# An antibody against a Phascolarctobacterium helix-turn-helix protein

The target was a helix-turn-helix domain-containing protein from Phascolarctobacterium. Its site combined a helical surface rich in arginine and lysine with neighboring loops. Every structure and outcome described here came from computation, and none was measured.

Target sequence: MRLAEYVYNYRKEHGLSMQAFGDMCGLSRAYISILEKGINPTTGKPFVPAIETLKKIADATNSDIDTLLKIIDGTEHVKLNVTPTLSPTAEPLTHHELQHIKKYRQLDADGRERVDAMLDIEFAQIQRKNDDAQKEEVSCVG

Starting antibody Fv: VH: QITLKESGPTLVKPTQTLTLTCTFSGFSLATSDDGASWIRQPPGKALEWLASINSEDEKEYNPSLKSRLTVTKDTSKNQVVLTMTNMDPVDTATYYCARLEDDNLRYWGQGTLVTVSS VL: DIQMTQSPSSLSTSVGDRVTITCRASQDIYYYLAWYQQKPGKAPKLLIYDATILQSGVASRFSGSGSGTDFTFTISSLQPEDVATYFCQQNYRLPSTFGQGTKLEIK

Backbone model:
């Protein structure tokens, strides 16, 4: 399902105007209109939603980002702007990363689920490590 | 019942500025999620979209006419106003306002014929 | 600009007949199409929006179908009060554009 279709269907099912849904998401009415069209109506350029936009929509529709990504998986490209700093370049995949992807694609559903779970665990640990490094020290003893 | 009524001059001289007012009745622009659009129809010709203004006061204009058009909303008077500069005889048309609901023109006013001539 | 082409340009038929009018967009507009009825000397009236959805208060004999570039408007059984010009509008790209219209008359 396209994100545009998800948003349109939700609005229609709940009797919401574009303005009302935008208010629920913290997005402008114009943004909702563009998102439902999948293009900028003035320029004709494809609209690629940021991951933060998906989080806002998931929250507003009483869902979460993981559930929404499963619903729209295989039909959307998502721009990963994880901070106010916009990185204009995505780095190419290394040979090692390509091999990882090739192996992942050959897994069955159970194998993918186990790999995804481990990746989530390790990624969370790295996030905590980065947060701790910014503080230089953690004074839990007081 | 929701109604819209266009008001303004019916005769305008070339080069003058046209100002048309659309007055809404039966609901409030101040509390509505809705906006307005202006559309014109030259005699015997197709409809032409001119401008739109939404509930957040965001404006869109027909690119071919953008330099001549201004649309504004006065929620205290429940009105939407169109201004079109440098009128020409080819601008002779019936001018309509319509209630804009999620990019759809659901309710239209009766229209006002504006003739541009010396 | 997206050009909207209607067919036929005029149609004369009998009360009770099925009427079909088509509208073609020069580009894919998905479902962003509306159908209007305009009686002589009157403002347009919205009949169908989002290609297929009947506007509230509009008679069920009116319907719309299609998506993408090809759209169809149907009156299942023509009534005397349906004498009017019918036209489509796309609202996918700016500027929003209208078809030239189809004049419907009764024999």
């Amino acid at each position: 399902m396209r994100l545009a279709e998800y948003v349109y269907n939700y609005r229609k099912e709940h009797g919401l105007s574009m303005q009302a849904f935008g208010d629920m998401c913290g997005l402008s009415r114009a943004y909702i209109s563009i998102l439902e069209k999948g293009i900028n109506p003035t320029t004709g350029k494809p609209f690629v939603p940021a991951i933060e936009t998906l989080k806002k929509i998931a929250d507003a529709t009483n869902s979460d980002i993981d559930t929404l990504l499963k619903i729209i998986d295989g039909t959307e490209h998502v721009k990963l702007n994880v901070t106010p700093t916009l990185s204009p370049t995505a780095e190419p995949l290394t040979h090692h990363e390509l091999q990882h992807i090739k192996k992942y694609r050959q897994l069955d559903a159970d194998g993918r689920e186990r790999v995804d779970a481990m990746l989530d665990i390790e990624f969370a640990q790295i996030q905590r490590k980065n947060d701790d490094a910014q503080k230089e020290e953690v004074s839990c003893v007081g | 019942q929701i109604t819209l009524k266009e008001s303004g001059p019916t005769l305008v001289k070339p080069t003058q500025t046209l100002t048309l007012t659309c007055t809404f009745s039966g609901f409030s622009l101040a509390t509505s999620d809705d906006g307005a659009s202006w559309i014109r129809q030259p005699p015997g010709k197709a409809l032409e979209w001119l401008a739109s203004i939404n509930s957040e006061d965001e404006k869109e204009y027909n690119p071919s006419l953008k330099s001549r058009l201004t649309v504004t909303k006065d929620t205290s008077k429940n009105q939407v106003v169109l201004t079109m500069t440098n009128m020409d005889p080819v601008d002779t048309a019936t001018y309509y306002c319509a209630r804009l609901e999620d990019d759809n023109l659901r309710y239209w006013g009766q229209g006002t014929l504006v003739t541009v001539s010396s | 600009d997206i050009q909207m082409t209607q067919s036929p340009s005029s149609l004369s038929t009998s009360v009770g007949d099925r009427v079909t009018i088509t509208c073609r967009a020069s580009q894919d507009i998905y479902y962003y199409l509306a159908w209007y009825q305009q009686k002589p000397g009157k403002a347009p009236k919205l009949l169908i929006y989002d290609a297929t959805i009947l506007q509230s208060g509009v008679a069920s004999r009116f319907s719309g179908s299609g998506s993408g570039t090809d759209f169809t408007f149907t009156i299942s059984s023509l009534q005397p009060e349906d004498v009017a010009t019918y036209f489509c509008q796309q609202n996918y790209r700016l500027p929003s554009t209208f078809g030239q219209g189809t004049k419907l008359e009764i024999k």

HC and LC mark the antibody's heavy and light chain residues, numbered sequentially along each chain. All other residues belong to the target.

## The light chain at Lys12 and Lys37

The first candidate changed LC Tyr32 to Glu and LC Asp50 to Ile. The tyrosine had rested against Lys37 and hydrogen-bonded to the Glu36 and Lys37 backbone, while the aspartate had bonded to Tyr8 and formed a salt bridge with Lys12. The pair ranked far worse, so the starting design remained the template, the best design so far. No reliable pose emerged, leaving the loss of those polar contacts only a plausible cause.

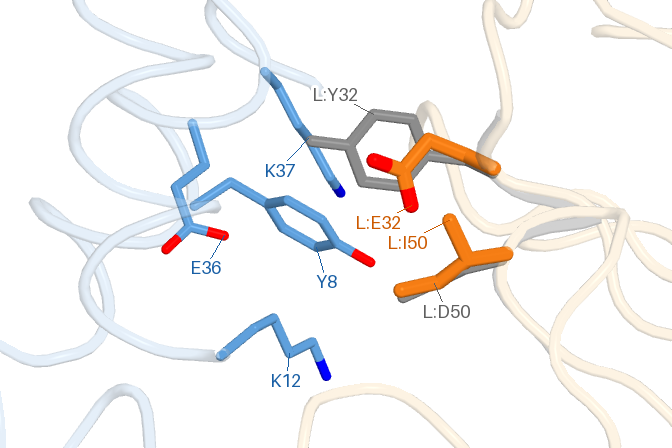
LC Tyr32 to Glu and LC Asp50 to Ile are overlaid on the earlier pose, with old side chains gray, new ones orange, and target Tyr8, Lys12, Glu36 and Lys37 blue. Each close-up shows one of several predicted models, with close polar atoms joined by dashes; the description keeps to bonds found in a majority of the models.

## CDR-H2 and CDR-L1

Next came HC Asn54 to Gly with HC Glu60 to Tyr. The asparagine had leaned on Arg29, and the glutamate had lacked a steady partner. This was a predicted gain and became the template. HC Gly54 made no lasting contact and HC Tyr60 only grazed Arg29 and Ala30, but HC Glu58 gained a salt bridge to Arg29 and HC Glu56 met Ser28. The benefit may have come through these neighbors.

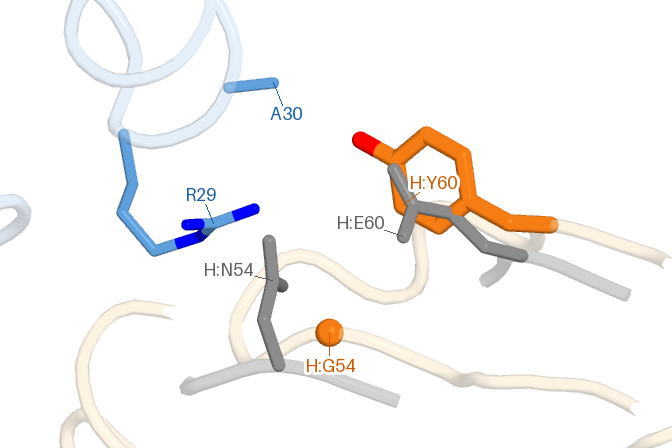
HC Asn54 to Gly and HC Glu60 to Tyr appear beside target Arg29 and Ala30.

HC Glu58 to Gln and LC Tyr30 to Gln altered that bridging residue and a ring lying against Arg2. The candidate was far inferior by the score. The glutamines merely brushed Ala30 and Arg2, respectively, and HC Glu56 lost its hydrogen bonds to Gln19 and the Arg29 backbone. Removing the charge may have unsettled CDR-H2, though either substitution could have contributed.

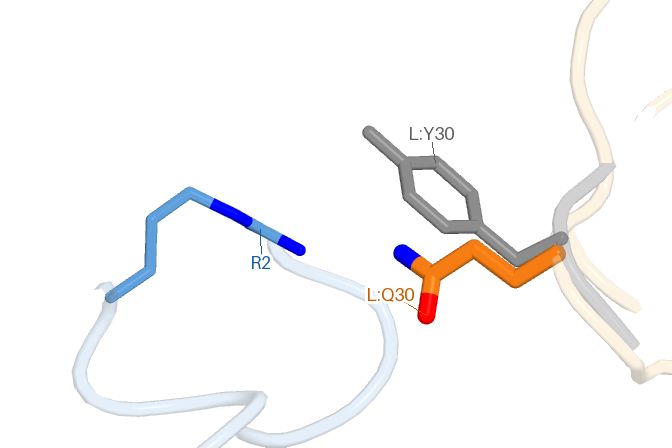
LC Tyr30 to Gln is shown near target Arg2, with the old binder overlaid on the new pose.

## The light chain along Glu36 to Gly44

Another candidate changed LC Tyr30 to Arg and LC Tyr32 to Gln, replacing the rings against Arg2 and Lys37. It ranked better, and both substitutions entered the template. LC Arg30 took over the hydrogen bonds to the Glu36 and Lys37 backbone, while LC Gln32 lightly touched Lys37. Arginine's long, hydrogen-donating side chain suits exposed backbone carbonyls, but neither substitution could be credited alone.

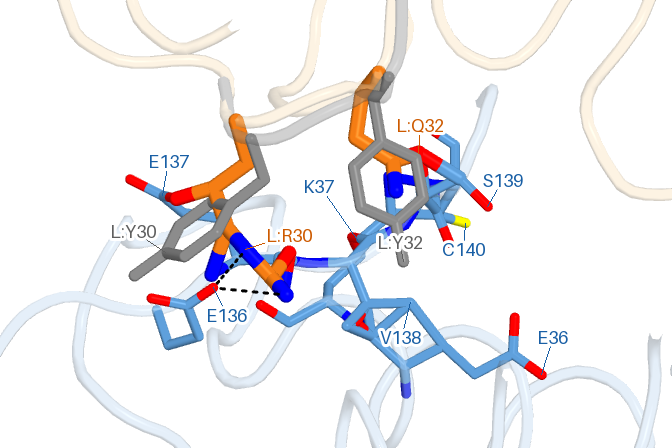
LC Tyr30 to Arg and LC Tyr32 to Gln appear with target Glu36, Lys37 and Glu136 through Cys140.

LC Arg30 to Tyr, reverting that backbone-binding residue, was paired with LC Arg93 to Leu. LC Arg93 had lain against Ile39, Pro41 and Gly44 and bonded to the Pro41 and Thr42 backbone. The ranking hardly moved, and the template stayed. In a shifted pose, LC Tyr30 returned to Arg2 and LC Leu93 covered Ile39 and Pro41. LC Tyr31 picked up the Glu36 backbone, perhaps compensating for lost bonds.

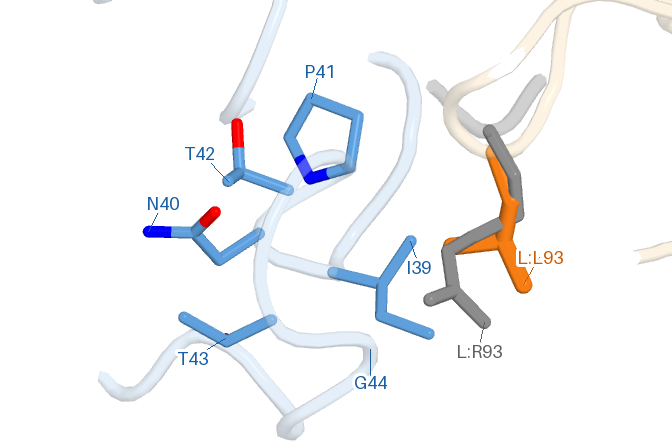
LC Arg93 to Leu is shown along target Ile39 through Gly44.

The following candidate changed HC Leu100 to Met and LC Arg30 to Phe. The leucine had no steady target contact, whereas the arginine held the Glu36 and Lys37 backbone. A predicted loss followed. HC Met100 also found no partner, LC Phe30 lay against Arg2 and Glu5, and heavy chain hydrogen bonds to Ser17 and Gln19 disappeared. Either substitution might have disturbed how the heavy chain sat.

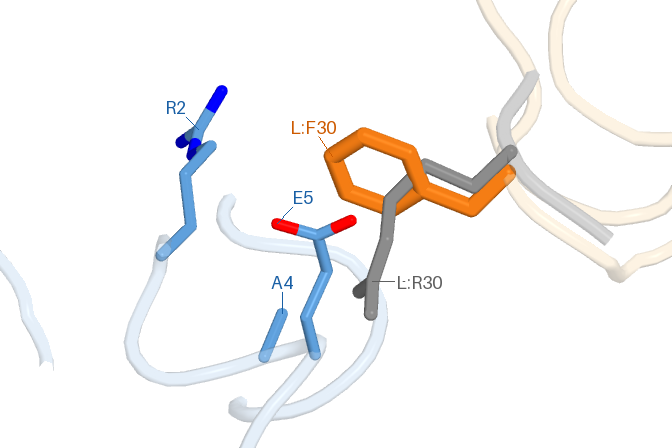
LC Arg30 to Phe appears near target Arg2, Ala4 and Glu5, with the old binder overlaid on the new pose.

## CDR-H2 at Gln19 and Arg29

HC Glu56 to Leu came with LC Asp28 to Arg. The glutamate had bonded to Gln19 and the Arg29 backbone and touched Ser28, close to the like-charged Asp23; the aspartate had no regular partner. The pair was predicted to destabilize the complex greatly. Neither new residue engaged the target steadily, and the pose shifted, losing bonds to Ser17, Gln19 and Arg29 and bringing LC Arg30 near Arg2. The glutamate's hydrogen bonds probably outweighed any repulsion from Asp23.

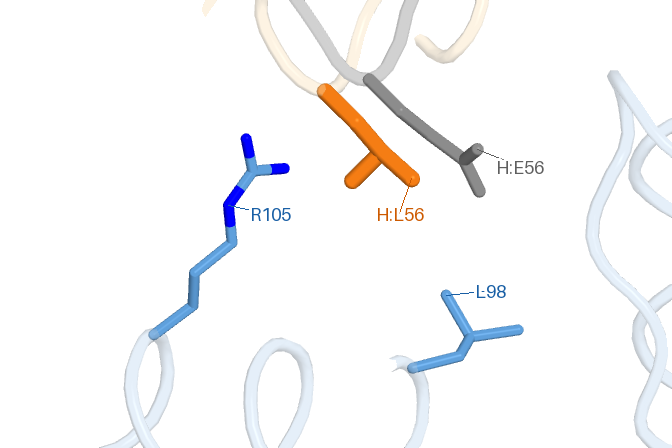
HC Glu56 to Leu is shown with target Leu98 and Arg105, with the old binder overlaid on the new pose.

HC Gly54 to Asp added a side chain where there had been no steady contact. Superior by the score, it became the template. HC Asp54 lay against Arg29 and formed a salt bridge, replacing the one from HC Glu58, while HC Tyr60 gained a hydrogen bond to the same arginine. This lone substitution earned the credit, probably by placing a negative charge more favorably.

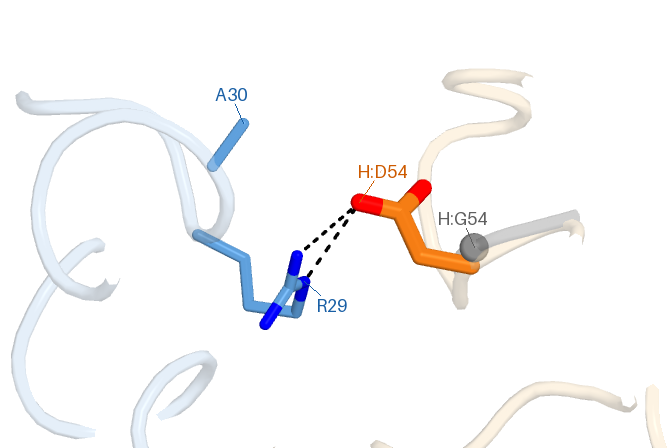
HC Gly54 to Asp appears beside target Arg29 and Ala30.

## CDR-L3 and the heavy chain acids

LC Arg93 to Val shortened the residue spanning Ile39, Pro41, Thr42 and Gly44. The candidate ranked about level and was not kept. Valine only skimmed Ile39 and Pro41, suggesting that the arginine's contacts added little net benefit.

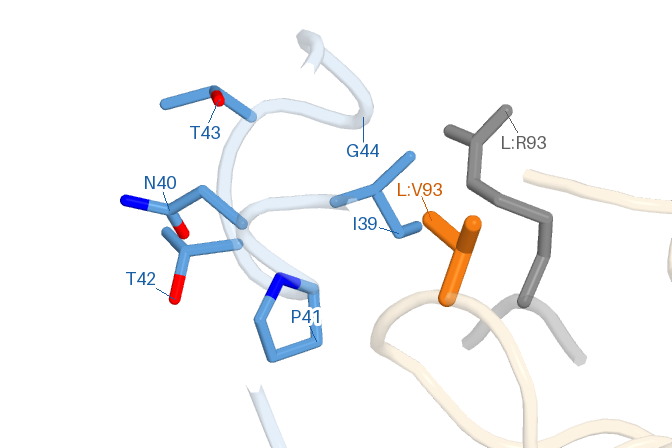
LC Arg93 to Val is shown along target Ile39 through Gly44.

HC Glu56 to Phe and LC Leu94 to Lys replaced a partner of Gln19 and Arg29 and a residue joined backbone to backbone with Pro41. The predicted loss was large, with no dependable pose to inspect. Phenylalanine cannot reproduce glutamate's hydrogen bonds, although the lysine may also have hurt.

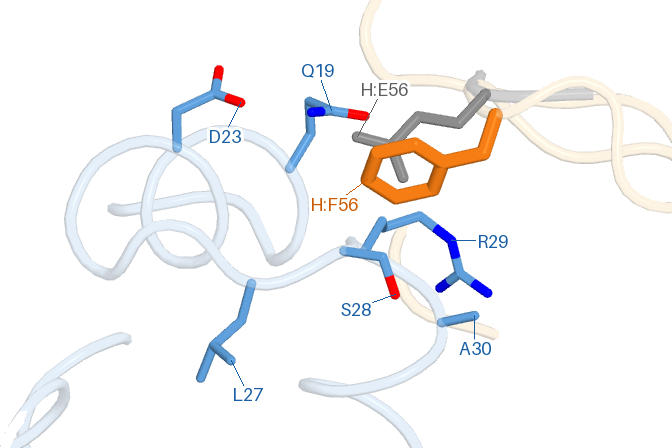
HC Glu56 to Phe is overlaid on the earlier pose near target Gln19, Asp23, Ser28 and Arg29.

HC Asp103 to Gln accompanied LC Arg93 to Trp. The aspartate had bridged Arg29 and Lys37, bonded to Ser33 and touched Met18; the arginine had lined the Pro41 loop. This candidate ranked far worse and could not be placed with confidence. Neutralizing an acid between two positive residues was a likely cause, though tryptophan's bulk could not be excluded.

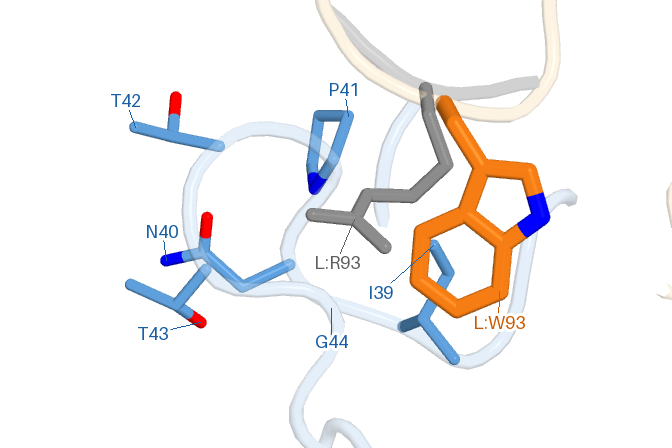
LC Arg93 to Trp is overlaid on the earlier pose beside target Ile39 through Gly44.

LC Arg93 to Leu was then made alone, again replacing the partner of the Pro41 and Thr42 backbone. It was essentially equal by the score, leaving the template unchanged. Leucine retained contact with Ile39 and Pro41, and that nonpolar packing apparently sufficed.

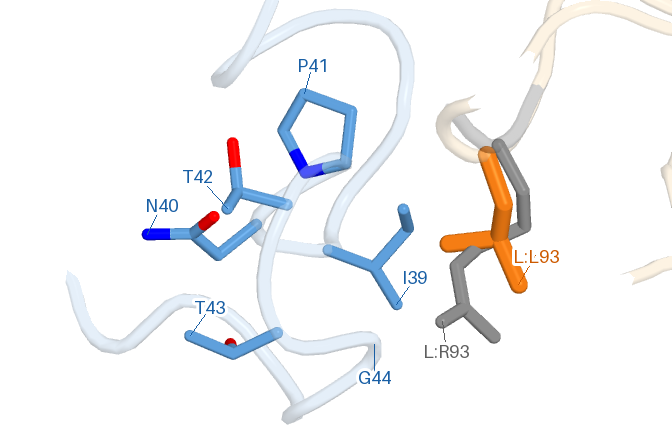
LC Arg93 to Leu appears beside target Ile39 through Gly44.

LC Ser96 to Pro changed a residue with no steady hold on the target. It brought neither a predicted gain nor a loss and was not carried forward. Proline made no lasting contact either, and the loop seemed to tolerate its rigidity.

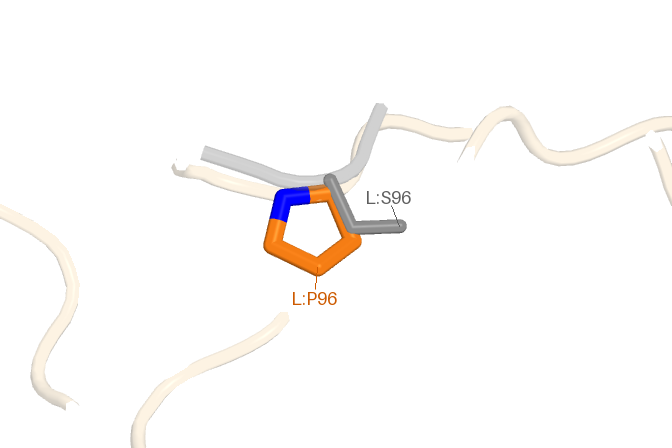
LC Ser96 to Pro is shown with no target residue close enough to draw.

HC Glu56 to Thr was combined with HC Asp102 to Val. The glutamate had held Gln19 and the Arg29 backbone, while the aspartate had paired with Arg11, touched Ser17 and bonded to the Met18 backbone. Together they were predicted to destabilize the complex severely. No trustworthy pose resulted, but removing two hydrogen-bonding acids from a basic site was a plausible explanation.

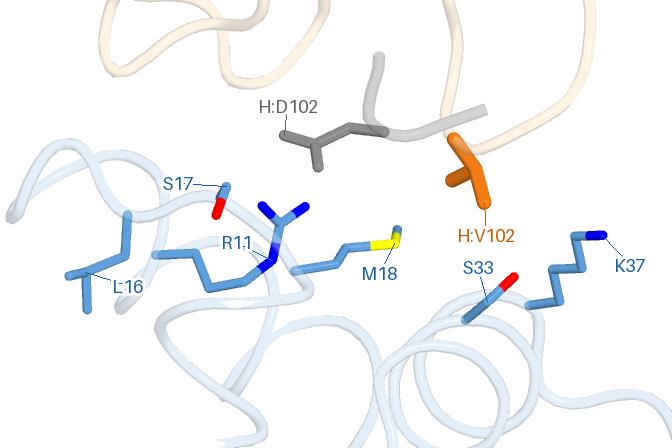
HC Asp102 to Val appears near target Arg11, Ser17 and Met18.

## The whole interface

The best design ranked far better than the start and had a confidently predicted interface. It carried HC Asn54 to Asp, by way of glycine, HC Glu60 to Tyr, LC Tyr30 to Arg and LC Tyr32 to Gln.

Final antibody Fv: VH: QITLKESGPTLVKPTQTLTLTCTFSGFSLATSDDGASWIRQPPGKALEWLASIDSEDEKYYNPSLKSRLTVTKDTSKNQVVLTMTNMDPVDTATYYCARLEDDNLRYWGQGTLVTVSS VL: DIQMTQSPSSLSTSVGDRVTITCRASQDIRYQLAWYQQKPGKAPKLLIYDATILQSGVASRFSGSGSGTDFTFTISSLQPEDVATYFCQQNYRLPSTFGQGTKLEIK

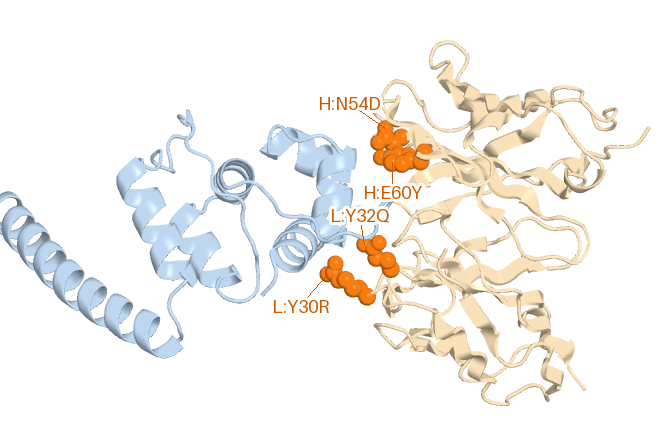
The final complex shows the target in pale blue and the binder in pale orange, with side chains that differ from the start as orange spheres.

The predictions favored acids facing the target's positive residues: HC Asp54 at Arg29, supported by the hydrogen bond from HC Tyr60, along with HC Asp102 at Arg11, HC Asp103 between Arg29 and Lys37, and LC Asp50 at Lys12. They also favored hydrogen-bonding side chains, with HC Glu56 at Gln19 and the combination of LC Arg30 and LC Gln32 around Glu36 and Lys37. Of these, only HC Asp54 was tested alone.

LC position 93 accepted leucine or valine, and LC position 96 accepted proline, without benefit. The changes to avoid, by these predictions, were those trading an engaged acid for a neutral or hydrophobic side chain: every such candidate ranked far worse, although each carried two substitutions.